# Side-chain requirements of an antibody Fv against L-rhamnose mutarotase

The target is L-rhamnose mutarotase from *Burkholderia orbicola*: METIAFRMHLHPGKRDEYRRRHDAIWPELADALRAAGISDYWIFLDDDTHHLFAVLKRPADHRIAQLAETDVMRRWWAYMADLMATGPDGRPVEKALEPMFHLE

The starting Fv, numbered sequentially along its heavy (H:) and light (L:) chains, is: VH: EVQLVESGGGLVQPGGSLRLSCAASGFDLEYSEMNWVRQAPGKGLEWVANIKQEDDTTYYVDSVRGRFTISRDNAKNSLYLQMNSLRAEDTAVYYCARIDHFFFDDSDHYLDYWGQGTLVTVSS VL: DIQMTQSPSTLSASVGDRVTITCRASQSISSKLAWYQQKPRKAPKLLIYKASLLKSGVPSRFSGSGSGTEFTLTISSLQPDDFATYYCQQGDSLPLTFGGGTKVEIK

Co-folded model of the target and the binder:
């Protein structure tokens, strides 16, 4: 089980709508995220920079790459695309964060 | 519509210079890891240069290091390759291409979008 | 630098044939291998990434397998649109390197 982190880029002024859509996360998406091996998934906002910081846990045999090709994941990305910076296929742009410290 | 459109190719003498451009539409180049890949006539593919997302760290294949400079202009959403001290072996079609990363796995590099290419011919 | 050895360099086949192309890396790249299709005077098109994952919109007759140093692209039933040159590419380390290509020709 490993913990990983990355950041994404929210458009200015979109914080309340971003939160609202996640508060109403689709049950099918939540199930797909868990089935891919994702647990302890947190997203934090630094509203001064509009960076979203995501942290999650995944096992070594996770299926996160396969999740990206599922219908539900792609529909969610399309649904969220107006709120944030995205790549050419509508997925949120991401920058990996390096782990610097962990206290058990 | 997502597009990458290269321009600036042409005929140049050895020792000359050219600047290639790649205009992106449908996504922000600032947040993408971008590359130049070339293909000599009748030959295979050769990676040339890479620029990282946001922080603009650059990498080059050894044969072009010190002669080529990859850069971008975020306001114009454009990628560039400045080519100096050109040699006959630099003759190729030059493609700009985007690296896809998946859930911050920046240790795996695959090229999911390519432009149409622009031809550079270096000949005396 | 990681060298990629691709075979065969040329392959003649008929519509409906099962086609297999192989790629070998000079050192382990785990599953960090991509396959591209290129038609004359066109840019390469990504087919498969992470050795076995099909890019969206790519027909299911394409599949990839392998890990470590040996990798295979398979076309289960060759179609007219599949006559092209195929390249493997290791994505483990810079410089990115490609196999020499496999030209699939009509028999």
């Amino acid at each position: 089980m490993e913990t990983i982190a990355f950041r994404m880029h929210l458009h200015p002024g979109k914080r309340d709508e971003y939160r609202r859509r996640h508060d109403a996360i689709w049950p099918e998406l939540a199930d797909a995220l868990r089935a891919a091996g994702i647990s302890d998934y947190w997203i934090f906002l630094d509203d001064d920079t509009h960076h979203l910081f995501a942290v999650l846990k995944r096992p070594a045999d996770h299926r996160i790459a396969q999740l990206a090709e599922t219908d539900v994941m792609r529909r969610w990305w399309a649904y969220m695309a107006d709120l944030m910076a995205t790549g050419p296929d509508g997925r949120p742009v991401e920058k990996a964060l390096e782990p610097m410290f962990h206290l058990e | 519509e997502v597009q990458l459109v290269e321009s600036g190719g042409g005929l140049v003498q050895p020792g000359g210079s050219l600047r290639l451009s790649c205009a992106a539409s449908g996504f922000d180049l600032e947040y993408s890891e971008m590359n130049w890949v070339r293909q000599a006539p009748g030959k295979g593919l050769e990676w040339v240069a890479n620029i990282k997302q946001e922080d603009d760290t650059t990498y080059y294949v050894d044969s072009v290091r010190g002669r080529f400079t990859i850069s971008r202009d975020n306001a114009k959403n454009s990628l560039y390759l400045q080519m100096n001290s050109l040699r006959a072996e630099d003759t190729a079609v030059y493609y700009c291409a985007r690296i896809d990363h998946f859930f911050f796995d920046d240790s795996d590099h695959y090229l999911d979008y390519w432009g149409q290419g622009t031809l550079v011919t270096v000949s005396s | 630098d990681i060298q990629m050895t691709q075979s065969p360099s040329t392959l003649s086949a008929s519509v409906g044939d099962r086609v297999t192309i192989t790629c070998r890396a000079s050192q382990s790249i785990s599953s960090k291998l991509a396959w591209y299709q290129q038609k004359p005077r066109k840019a390469p098109k990504l087919l498969i990434y992470k050795a076995s994952l099909l890019k969206s919109g790519v027909p299911s007759r394409f599949s990839g397998s392998g890990s470590g140093t040996e990798f295979t692209l398979t076309i289960s039933s060759l179609q007219p649109d599949d006559f092209a040159t195929y390249y493997c590419q290791q994505g483990d380390s810079l410089p990115l390197t490609f196999g020499g290509g496999t030209k699939v020709e009509i028999k």

Every structure described here, like every gain, loss or unchanged outcome, is a computational estimate rather than a measurement.

## CDR-H1, CDR-H3 and the light-chain framework

Design 1 combines H:tyrosine 31 to arginine with H:aspartate 112 to threonine, and its computed effect on binding is negative relative to the starting Fv, the first incumbent. H:Tyr31 rests against target His9, Ala85 and Val93 (target residues carry no prefix). Arginine adds a hydrogen bond to His9 but gives up Ala85, and L:Lys50 loses Ala65. Neither residue at H:112 engages the target steadily, although the effects of the two substitutions cannot be separated.

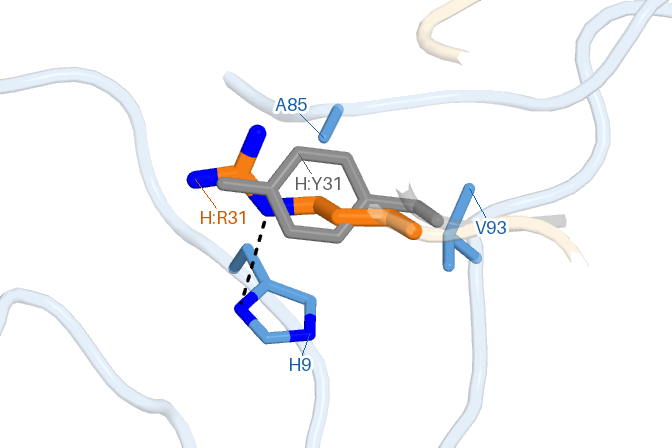
H:tyrosine 31 to arginine beside His9, Ala85 and Val93, with the old side chain gray, the new one orange and target residues blue. These views use one predicted model apiece and draw its polar contacts as dashes; the description keeps to bonds found in a majority of the models.

With H:aspartate 100 to asparagine and L:tyrosine 49 to leucine in place, design 2 is predicted to underperform the incumbent. The original residues form a salt bridge with Arg91 and a hydrogen bond with Glu69, respectively. Asparagine lacks the charge and leucine the hydroxyl, but the complex cannot be modelled reliably, so either explanation is conjecture.

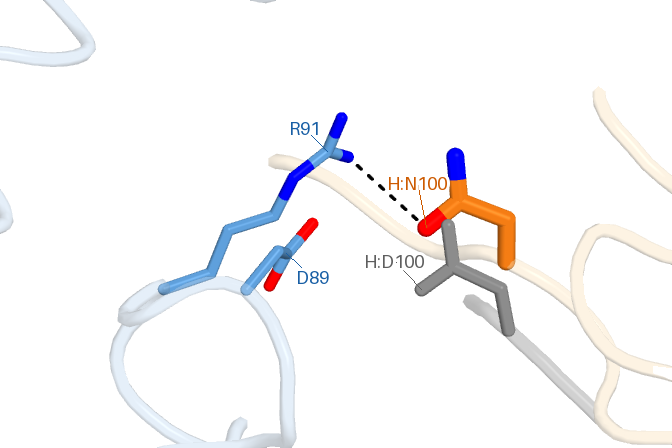
H:aspartate 100 to asparagine, with target Asp89 and Arg91.

Should H:glutamate 33 to aspartate and H:phenylalanine 104 to glutamine be adopted, as in design 3, the target is expected to be held far more weakly. H:Glu33 has no stable partner, whereas H:Phe104 lies against Phe6 and Ala96 and makes a backbone hydrogen bond to Glu94. Losing the hydrophobic ring is the likelier cause, though the variant's placement is uncertain.

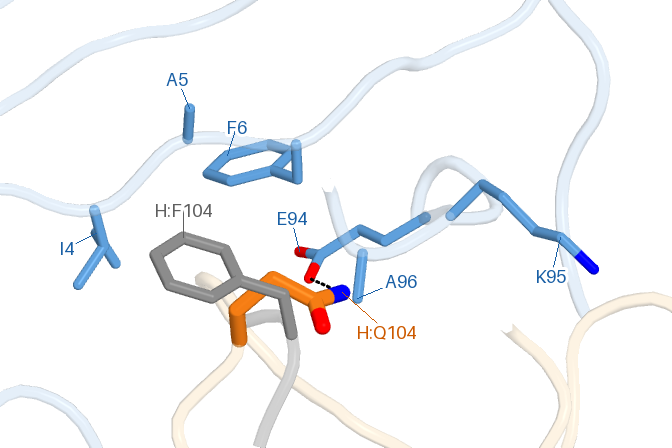
H:phenylalanine 104 to glutamine, with target Phe6, Glu94 and Ala96.

Per the model, H:aspartate 105 to glycine probably enhances recognition of the target, making design 4 the incumbent. The aspartate has no lasting contact, while glycine forms a backbone hydrogen bond to Glu94. The Fv shifts: H:Gln53 gains a backbone hydrogen bond to Lys95, H:Phe102 trades Ala65 for Glu94, and H:Phe103 reaches Ala65. Glycine may help by freeing the backbone and removing a negative charge near Glu94.

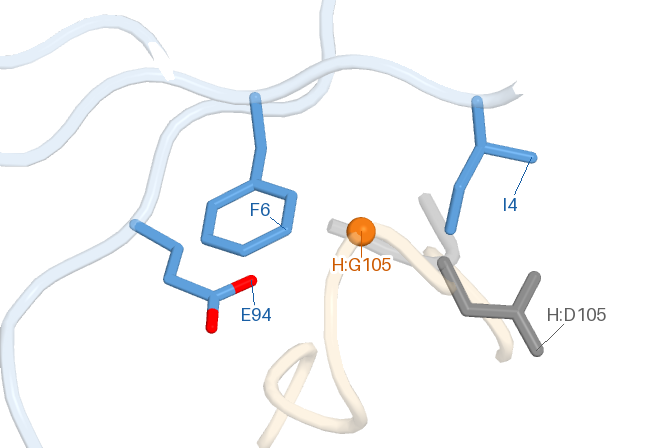
H:aspartate 105 to glycine near target Ile4, Phe6 and Glu94, with the old binder laid onto the new pose.

Design 5, the H:phenylalanine 103 to valine variant, is predicted to bind about as well as the incumbent and is not retained. The ring contacts Ala65 and Ala68, whereas valine meets Ala68, Trp77 and Arg91. A large aromatic residue therefore seems dispensable here.

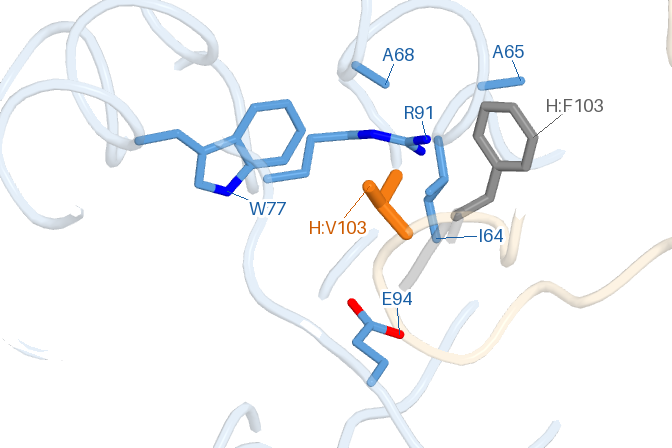
H:phenylalanine 103 to valine, with target Ala65, Ala68, Trp77 and Arg91.

## The margins at Pro88 and Ala65

Computed against the incumbent, H:phenylalanine 27 to isoleucine with H:arginine 98 to isoleucine is flat for binding, and design 6 is set aside. Both original residues touch Pro88. H:Ile27 preserves its contact and H:Ile98 does not, suggesting that this margin tolerates some change.

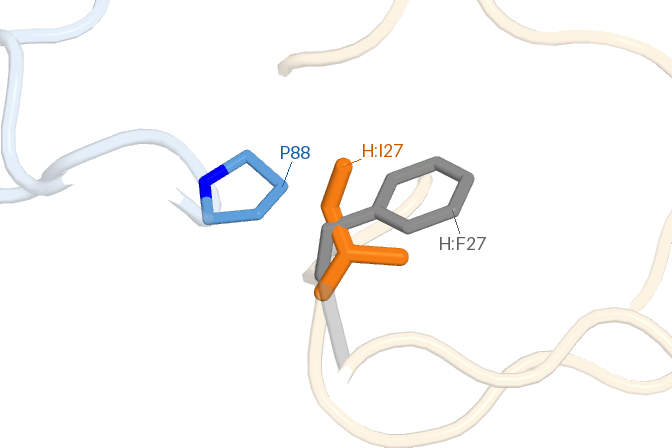
H:phenylalanine 27 to isoleucine, with target Pro88.

With L:leucine 53 to glutamine, design 7 appears in the model to bind less well than the incumbent. Leucine only grazes Ala65 and Gln66, and glutamine keeps no persistent contact. Even this light nonpolar contact may be useful, since a polar amide costs more to remove from water.

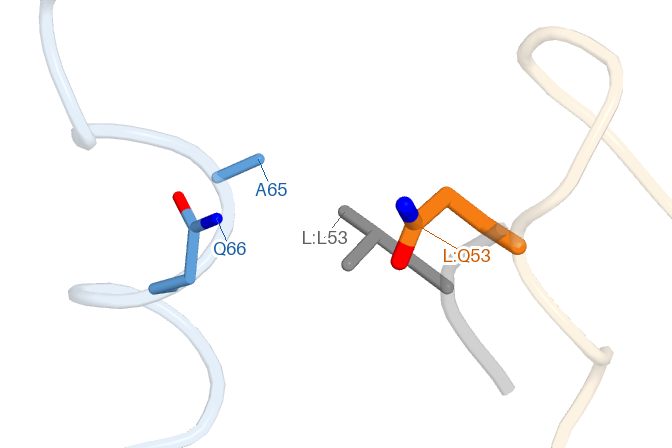
L:leucine 53 to glutamine, with target Ala65 and Gln66.

## The CDR-H3 tip and CDR-H1

Should H:glutamate 33 to aspartate accompany H:phenylalanine 103 to serine, the target is predicted to be held more tightly, and design 8 becomes the incumbent. Serine exchanges the ring's contacts at Ala65 and Ala68 for contact with Trp77 and a hydrogen bond to Arg91, while H:Phe102 leaves Glu94. Position H:33 still has no steady partner. The contacts point to serine, but neither substitution is tested alone, and both are carried forward.

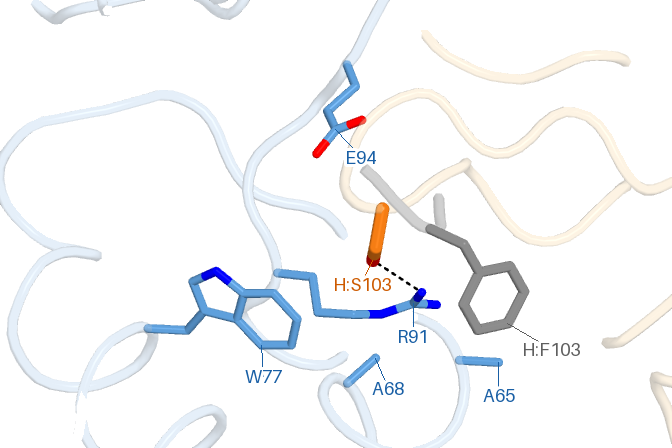
H:phenylalanine 103 to serine, with target Ala65, Ala68, Trp77 and Arg91.

According to the model, H:phenylalanine 104 to valine with H:glycine 105 to aspartate (design 9) probably impairs recognition severely. In the incumbent, H:Phe104 occupies a hydrophobic pocket lined by Phe6, Leu33, Ile38, Tyr41, Leu56, Ile64, Leu67, Met73 and Trp77, and both it and H:Gly105 make backbone hydrogen bonds to Glu94. The variant yields no dependable structure. Valine is presumably too small for the pocket, and aspartate reverses the substitution of design 4, so both may contribute.

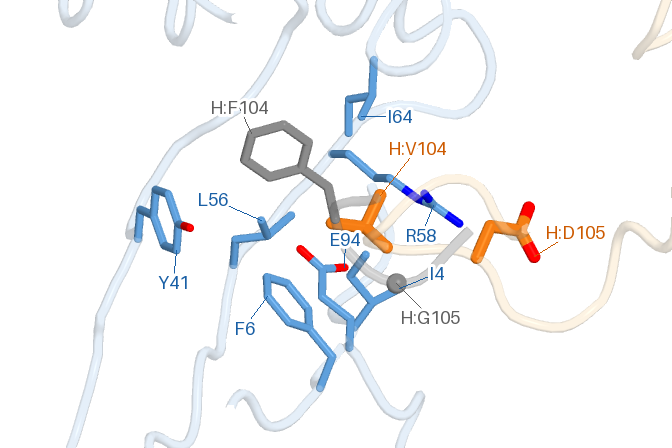
H:phenylalanine 104 to valine and H:glycine 105 to aspartate, with target Phe6, Tyr41, Leu56, Ile64 and Glu94.

Design 10, the H:tyrosine 31 to aspartate variant, is a weaker predicted binder than the incumbent. Both residues touch Val93, and L:Leu53 gains Gln66, so the contacts alone do not explain the decline. A short carboxylate plausibly covers valine less well than an aromatic ring does.

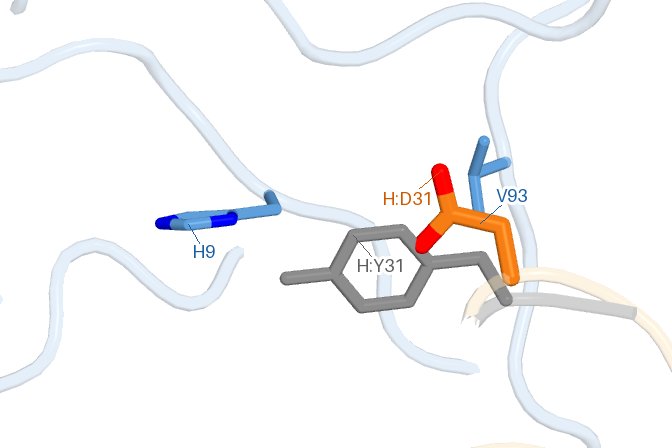
H:tyrosine 31 to aspartate, with target His9 and Val93.

The computed effect of H:serine 103 to lysine, in design 11, is strongly negative for binding. Serine's Trp77 contact and Arg91 hydrogen bond give way to a positive charge beside Arg91. H:Asp100 also loses its salt bridge to that arginine, and H:Phe104 loses Ile38 and Tyr41. Because bulky phenylalanine is accommodated at H:103 in earlier designs, repulsion is a likelier cause than size alone.

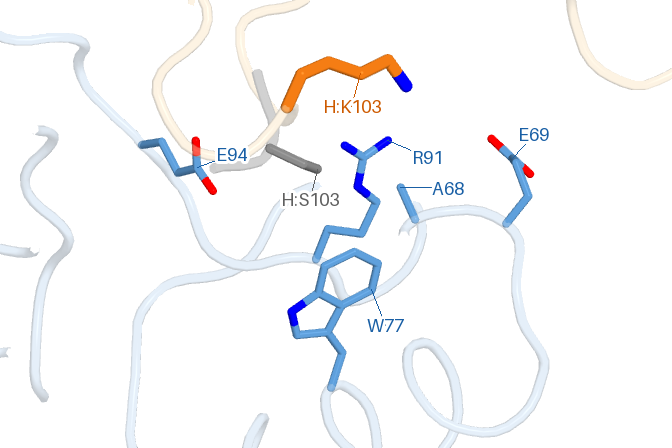
H:serine 103 to lysine, with target Trp77 and Arg91.

## The contacts at Glu69, Val93 and Lys95

With L:tyrosine 49 to arginine in place, design 12 roughly matches the incumbent in predicted binding and is not kept. A hydrogen bond to Glu69 becomes a salt bridge, whose added attraction may be offset by the cost of desolvating and ordering arginine.

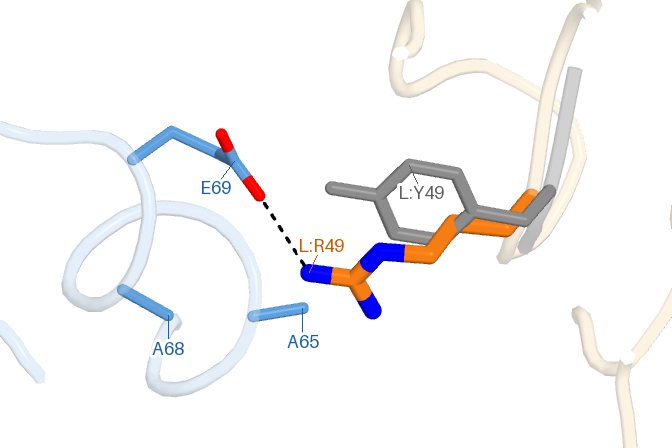
L:tyrosine 49 to arginine, with target Ala65, Ala68 and Glu69.

If H:glycine 26 to aspartate and H:tyrosine 31 to asparagine are adopted (design 13), the target is expected to be held much more weakly. Position H:26 still brushes Pro88 and H:31 still meets Val93, leaving the loss unexplained by contacts. Removal of the ring, reduced backbone freedom at H:26, or both could be responsible.

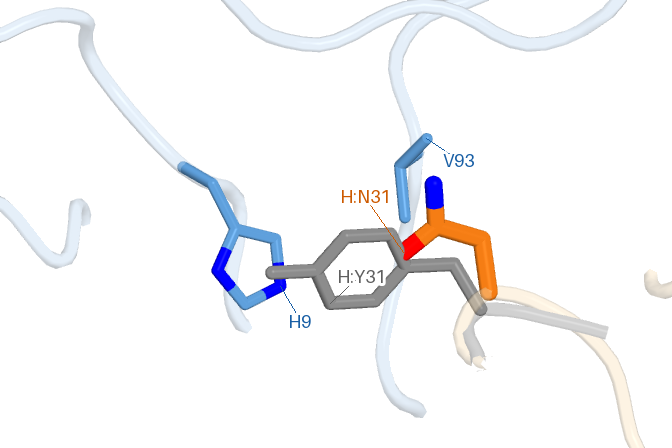
H:tyrosine 31 to asparagine, with target His9 and Val93.

In the model, L:tyrosine 49 to asparagine (design 14) probably leaves recognition intact, and the incumbent stands. The shorter side chain loses the Glu69 hydrogen bond, while H:Phe102 gains Ala96. Together with design 12, this suggests that the link to Glu69 contributes little in this pose.

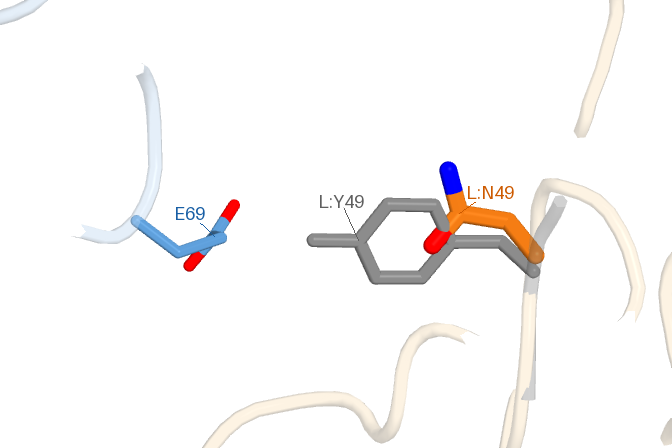
L:tyrosine 49 to asparagine, with target Glu69.

Design 15, the H:aspartate 55 to serine variant, is a stronger predicted binder and replaces the incumbent. A salt bridge to Lys95 dwindles to a glancing contact, which does not itself explain a gain. Possibly the ion pair never repays its desolvation cost, or serine relieves repulsion among the neighbouring acidic residues of CDR-H2.

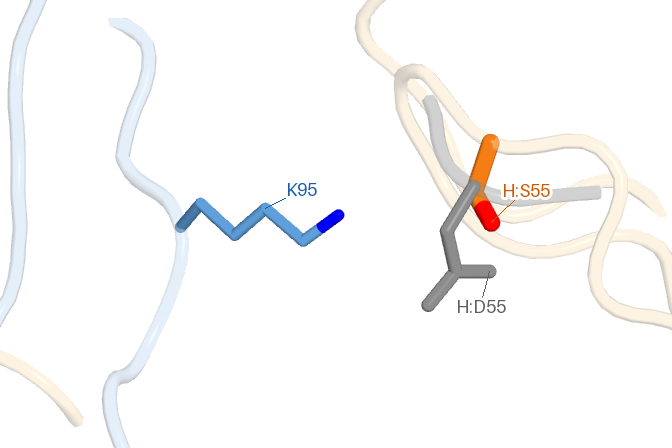
H:aspartate 55 to serine, with target Lys95.

Computed against this incumbent, H:tyrosine 31 to glutamate (design 16) is negative for binding. Contact with Val93 persists, but H:His101 loses its hydrogen bond to the Pro92 backbone. Every replacement tried at H:31 is polar and nonaromatic, and each accompanies a decline, which suggests that the ring matters.

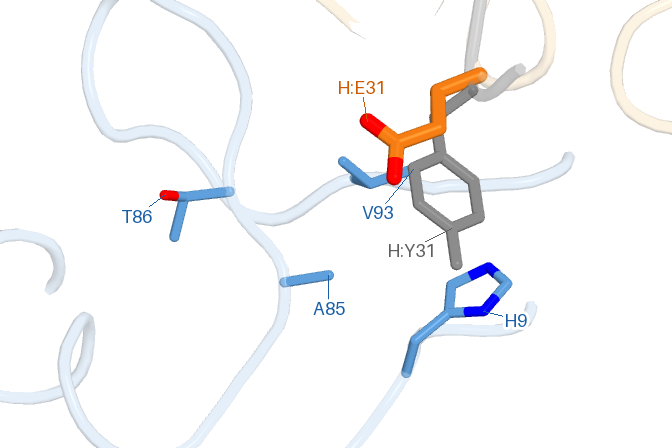
H:tyrosine 31 to glutamate, with target His9, Ala85, Thr86 and Val93.

## The interface as a whole

The best design overall is design 15, predicted to bind far better than the starting Fv, with moderate confidence in its modelled interface. It carries H:glutamate 33 to aspartate, H:aspartate 55 to serine, H:phenylalanine 103 to serine and H:aspartate 105 to glycine.

Its sequence is: VH: EVQLVESGGGLVQPGGSLRLSCAASGFDLEYSDMNWVRQAPGKGLEWVANIKQESDTTYYVDSVRGRFTISRDNAKNSLYLQMNSLRAEDTAVYYCARIDHFSFGDSDHYLDYWGQGTLVTVSS VL: DIQMTQSPSTLSASVGDRVTITCRASQSISSKLAWYQQKPRKAPKLLIYKASLLKSGVPSRFSGSGSGTEFTLTISSLQPDDFATYYCQQGDSLPLTFGGGTKVEIK

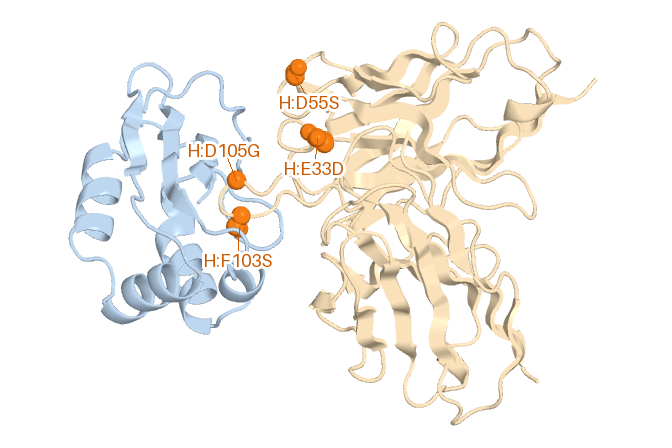
The whole final complex, with the target pale blue, the binder pale orange and side chains that differ from the start as orange spheres.

The predictions favor an interface centred on CDR-H3, with a large hydrophobic ring at H:104 filling the target's pocket and glycine at H:105 bonding through its backbone to Glu94. At H:103 they favor an uncharged residue, which can be small; serine lies against Trp77, although its Arg91 hydrogen bond is absent from the final model. H:Asp100 pairs with Arg91, while H:Gln53, H:Glu54 and H:His101 supply polar contacts whose importance is untested.

Around this core, the predictions favor tyrosine at H:31, leucine over glutamine at L:53 and serine over aspartate at H:55, while L:49 accepts several polar side chains. They disfavor a positive charge at H:103, acidic residues at H:31 or H:105 and, on the evidence of paired substitutions only, a smaller or polar residue at H:104. A salt bridge to Glu69 or Lys95 brings no predicted advantage by itself.